The target was a TIGR00725 family protein from an Actinomycetes bacterium, possibly a single domain of it: MNTPPYVAVIGASNATEWELASAERVGQLLAEAGYVLVCGGLGGVMDAAARGSAAGGGISIGILPDNERDSASRHLTVAIATGFGEARNVIVARSADAVIAVGGDAVTQLRRLLPQMS

The starting design was a 65-residue minibinder: MRRRARVRRYTEGEVREEEIESEEAILEEFERLASQPPPIVIVSKDPRRPIPLEEGLRFVVFVLL

The site centered on an exposed target strand, A98 to V102, which paired with the binder's third strand. On one side, the binder's first helix met the target helix bearing R111 and L114. On the other, binder loops reached the helix running from W18 to A33. All structures and binding outcomes here were computed, not measured.

## Step 1: Position 35

We begin with S to E at position 35, in the binder's first helix, where serine made no steady target contact. Predicted affinity was higher, and this became the running best. Glutamate made no steady contact either, so the interface did not explain the gain.

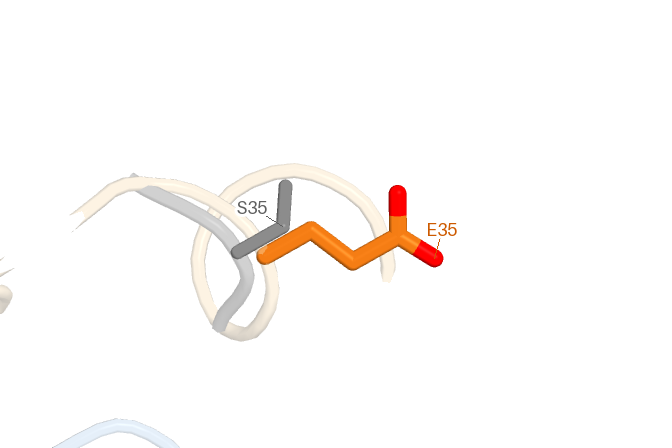
S to E at position 35, with no target residue near enough to draw; close-ups show old side chains in gray, new ones in orange and target residues in blue. The close-ups each come from a single predicted structure, whose polar contacts are dashed; a bond that most other predictions lack is treated as absent in the text.

## Step 2: Positions 31 and 43

This step combined E to W at position 31 with V to S at position 43. The helix glutamate had formed a salt bridge with target R111. The strand valine had paired with target V99 through its backbone and packed against L110, L114 and M117.

The design ranked far worse and was dropped. It could not be placed confidently on the target. Putting a small polar group in a greasy patch was plausibly costly, but neither mutation was tested alone.

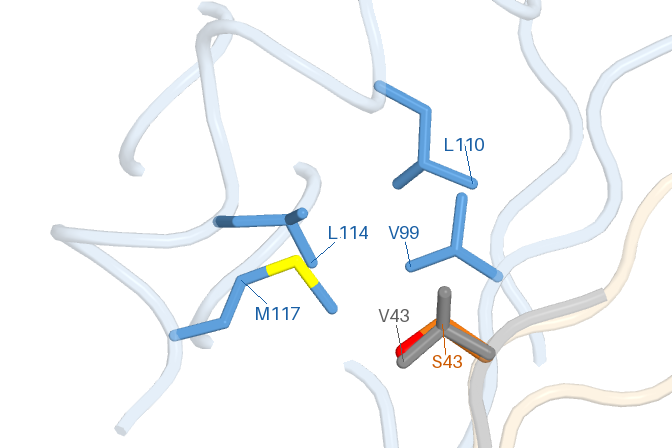
V to S at position 43, with target V99, L110, L114 and M117.

## Step 3: Position 42

Next came I to V at position 42, a strand residue resting on target I100. The ranking hardly moved, and the running best stayed. Valine still reached I100, suggesting that isoleucine's extra carbon was dispensable.

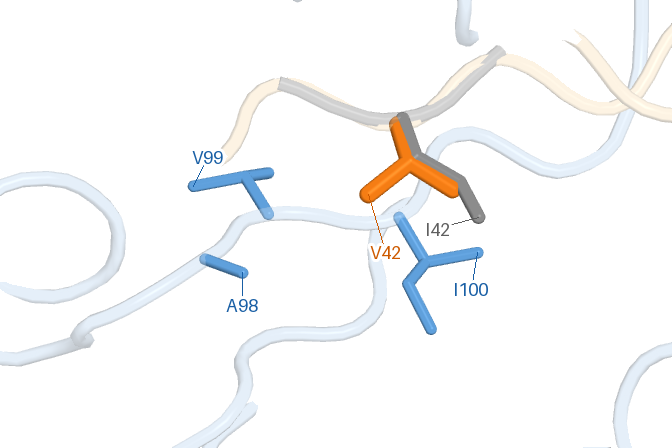
I to V at position 42, with target A98, V99 and I100.

## Step 4: Positions 30 and 31

Helix neighbors changed together: F to R at position 30 and E to D at position 31. The ring had lain against target V107, L110, R111 and L114, beside the glutamate's salt bridge.

The modelled interaction got much weaker, and both were discarded. Aspartate kept the bridge, while arginine lost V107 and L110 and brought its positive charge close to target R111. Repulsion in a largely nonpolar spot was a likely cause, though the mutations were not separated.

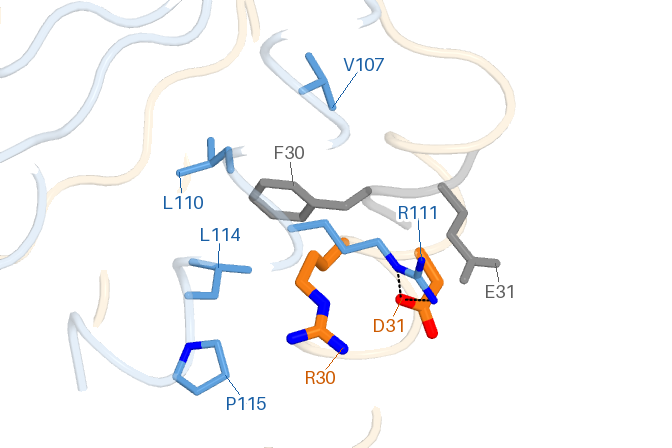
F to R at position 30 and E to D at position 31, with target V107, L110, R111 and L114.

## Step 5: Positions 2 and 57

Here we had R to P at position 2 and L to F at position 57, both at loop residues without steady target contacts.

The result was expected to be a stronger binder and became the running best. Proline settled against target L114 and S118, and phenylalanine against S22, R25 and V26. Either could have helped by covering more target surface.

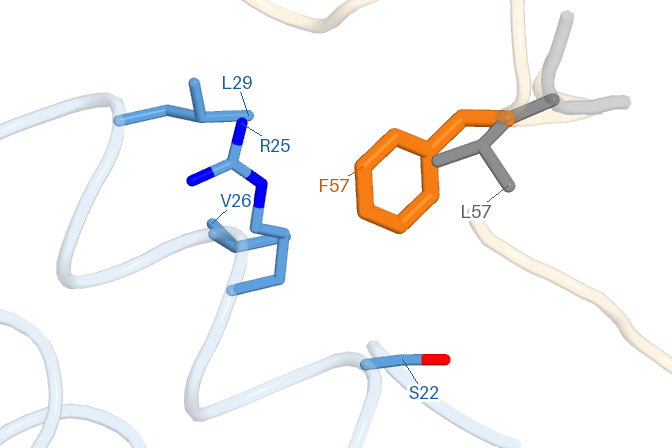
L to F at position 57, with target S22, R25, V26 and L29.

## Step 6: Position 52

The mutation was P to R at position 52, where the loop proline touched target L30, A33 and Y35. Predicted affinity was about the same, and it was not kept. Arginine found no steady partner, but binder I51 now met target Y35 and A98, perhaps compensating.

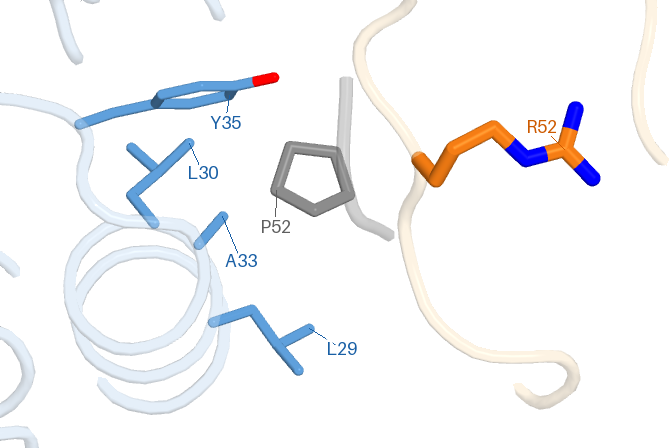
P to R at position 52, with target L30, A33 and Y35.

## Step 7: Positions 34 and 40

This step paired A to E at position 34 with I to E at position 40. The helix alanine had touched target G104 and V107, and the strand isoleucine W18.

The design ranked about level, leaving the running best in place. Binder E34 gained a salt bridge to R111 and a hydrogen bond to T108, while E40 left W18 and hydrogen-bonded to S22. However, binder L27 lost its hydrogen bond to R111 and E31 lost its bridge, so gains and losses may have cancelled.

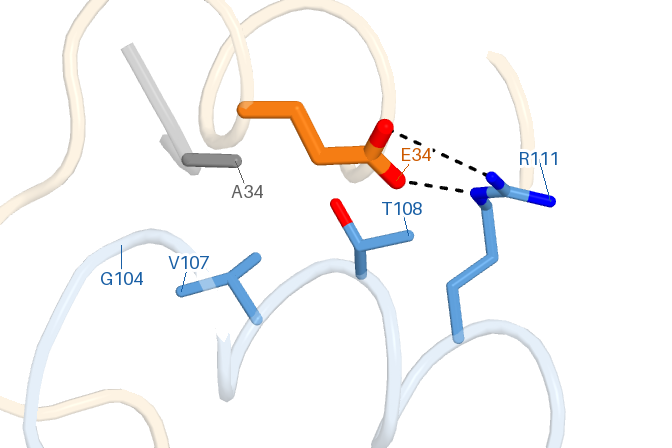
A to E at position 34, with target G104, V107, T108 and R111.

## Step 8: Position 64

In the binder's fourth strand, L to M at position 64 replaced a residue packed against target M117. The modelled interaction was essentially unchanged, and leucine stayed. Methionine only grazed target S118, so the M117 contact seemed to matter little here.

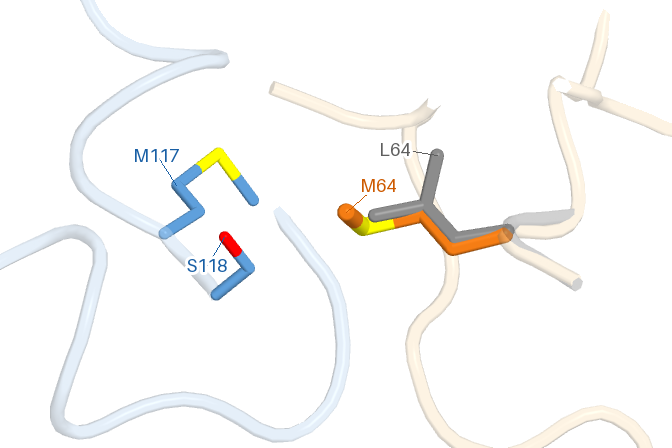
L to M at position 64, with target M117 and S118.

## Step 9: Position 53

Then came L to P at position 53, a loop residue leaning on target V26. This was far inferior by the score and was set aside. Proline merely brushed target L29, and binder P52 lost A33. Its short, rigid ring probably both gave up hydrophobic packing and distorted the loop.

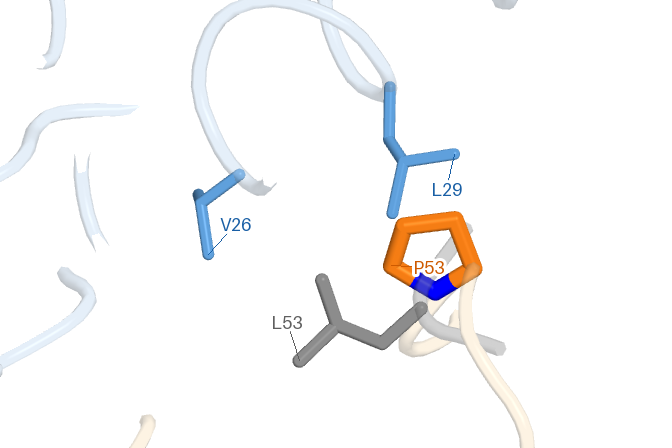
L to P at position 53, with target V26 and L29.

## Step 10: Positions 31 and 46

E to Y at position 31 accompanied D to N at position 46. The glutamate had bridged to target R111, while the loop aspartate scarcely reached D97.

Predicted affinity held steady, and neither was adopted. Tyrosine packed against R111 and hydrogen-bonded to it, and asparagine remained marginal. The salt bridge thus looked replaceable, which cast more suspicion on the serine in step 2.

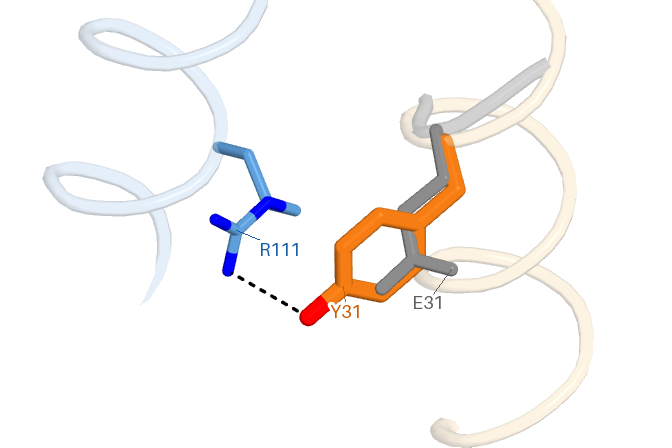
E to Y at position 31, with target R111.

## Step 11: Position 1

At the binder's tip, M to V at position 1 shortened a side chain touching target L114 and P115. It ranked much the same and was not retained. Valine kept only P115, suggesting that this residue's reach to L114 added little.

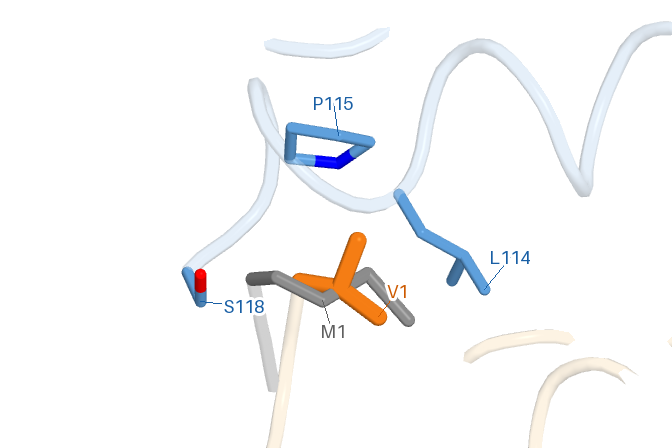
M to V at position 1, with target L114, P115 and S118.

## Step 12: Position 38

P to Y at position 38 altered a loop residue lying against target W18. The modelled interaction got stronger, giving a new running best. Tyrosine had the same partner, and its broad aromatic face may have covered the tryptophan better.

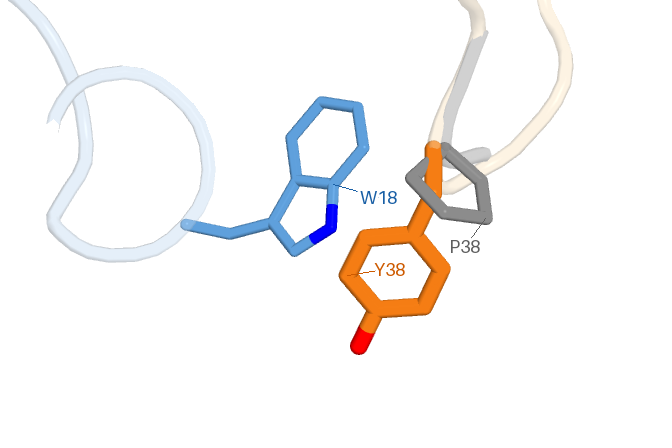
P to Y at position 38, with target W18.

## Step 13: Position 42

We return to the strand with I to Y at position 42, where isoleucine rested on target I100. The design was expected to be a weaker binder and was dropped. Tyrosine touched both A98 and I100, while binder L64 lost target M117. Since valine had been tolerated, this spot probably suited compact, branched side chains better than a large ring.

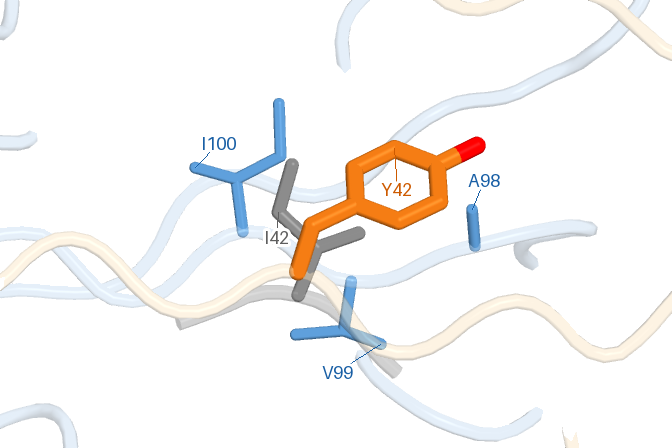
I to Y at position 42, with target A98, V99 and I100.

## Step 14: Positions 27 and 52

This step joined L to K at position 27 with P to L at position 52. The helix leucine had packed against target R111 and hydrogen-bonded to it through the backbone. The proline had touched L30, A33 and Y35.

The design was comparable by the score, and the running best stood. Lysine put like charge near R111, binder E31 lost its bridge, and the new leucine made no steady contact. Binder I51 again met Y35 and A98, but the contacts did not fully explain the tolerance.

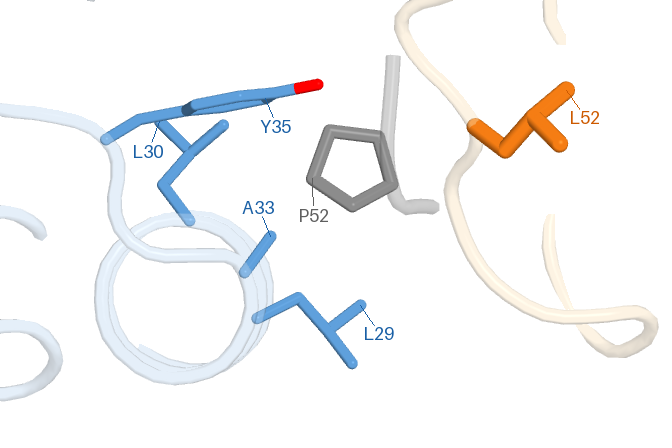
P to L at position 52, with target L30, A33 and Y35.

## Step 15: Position 30

F to V at position 30 removed the helix's ring from target L110, R111 and L114. Predicted affinity barely changed, and phenylalanine stayed. Valine touched only R111, but binder L27 picked up L114 and V41 picked up L110. Neighbors apparently could cover for a smaller nonpolar residue.

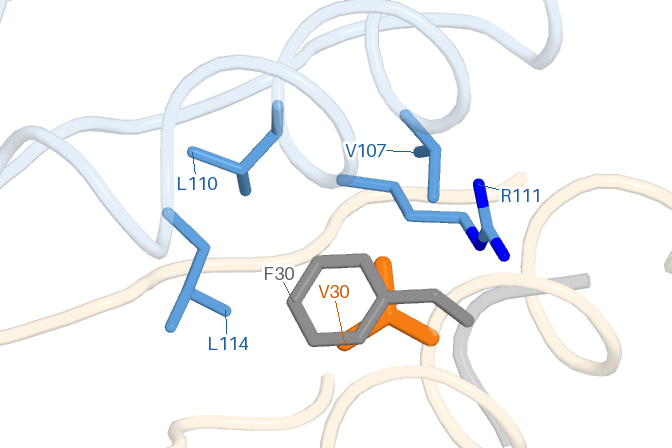
F to V at position 30, with target V107, L110, R111 and L114.

## Step 16: Positions 1 and 39

M to L at position 1 came with P to N at position 39. Methionine had touched target L114 and P115. The loop proline had packed against G103 and V107, with a backbone hydrogen bond to G103.

The pair ranked worse and was not kept. Leucine held only P115, while asparagine retained G103 and added a hydrogen bond to G104 but lost V107. Because valine had been tolerated at position 1, losing proline's packing or rigidity was the likelier cause, though unproven.

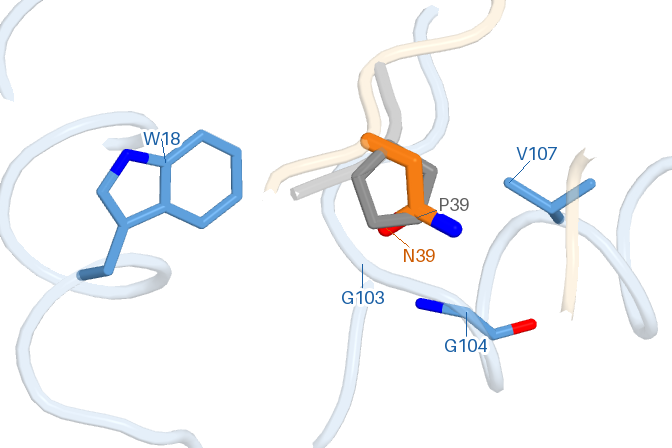
P to N at position 39, with target W18, G103, G104 and V107.

## What the predictions favored

The overall best was the step 12 design, carrying P2, E35, Y38 and F57. It ranked far better than the start, with a confidently predicted interface: MPRRARVRRYTEGEVREEEIESEEAILEEFERLAEQPYPIVIVSKDPRRPIPLEEGFRFVVFVLL

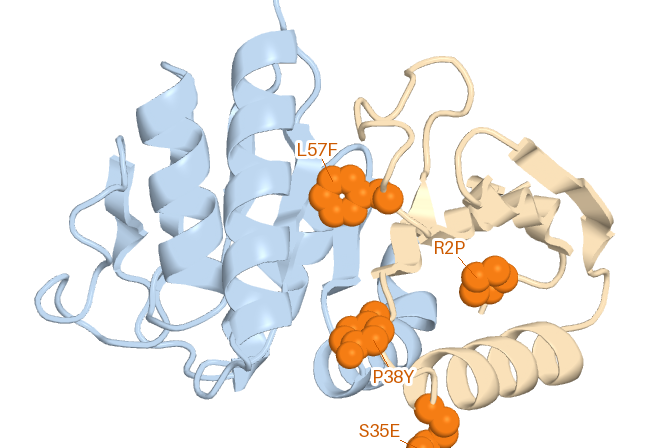
The final complex, with the target in pale blue, the binder in pale orange and side chains differing from the start as orange spheres.

In these models, the interface rested on backbone pairing from binder positions 39, 41, 43 and 45 to target G103, A101, V99 and D97. The predictions favored compact hydrophobic side chains at binder positions 42 and 43, a nonpolar residue at 30, leucine at 53, and probably proline at 39. Target R111 accepted glutamate or tyrosine at position 31.

Around that core, they favored tyrosine at 38 against target W18, phenylalanine at 57 together with proline at 2, and, for unclear reasons, glutamate at 35. Binder positions 1, 52 and 64 appeared forgiving. The predictions argued against proline at 53 and tyrosine at 42 and, less certainly because they came in pairs, against arginine at 30, asparagine at 39 and serine at 43.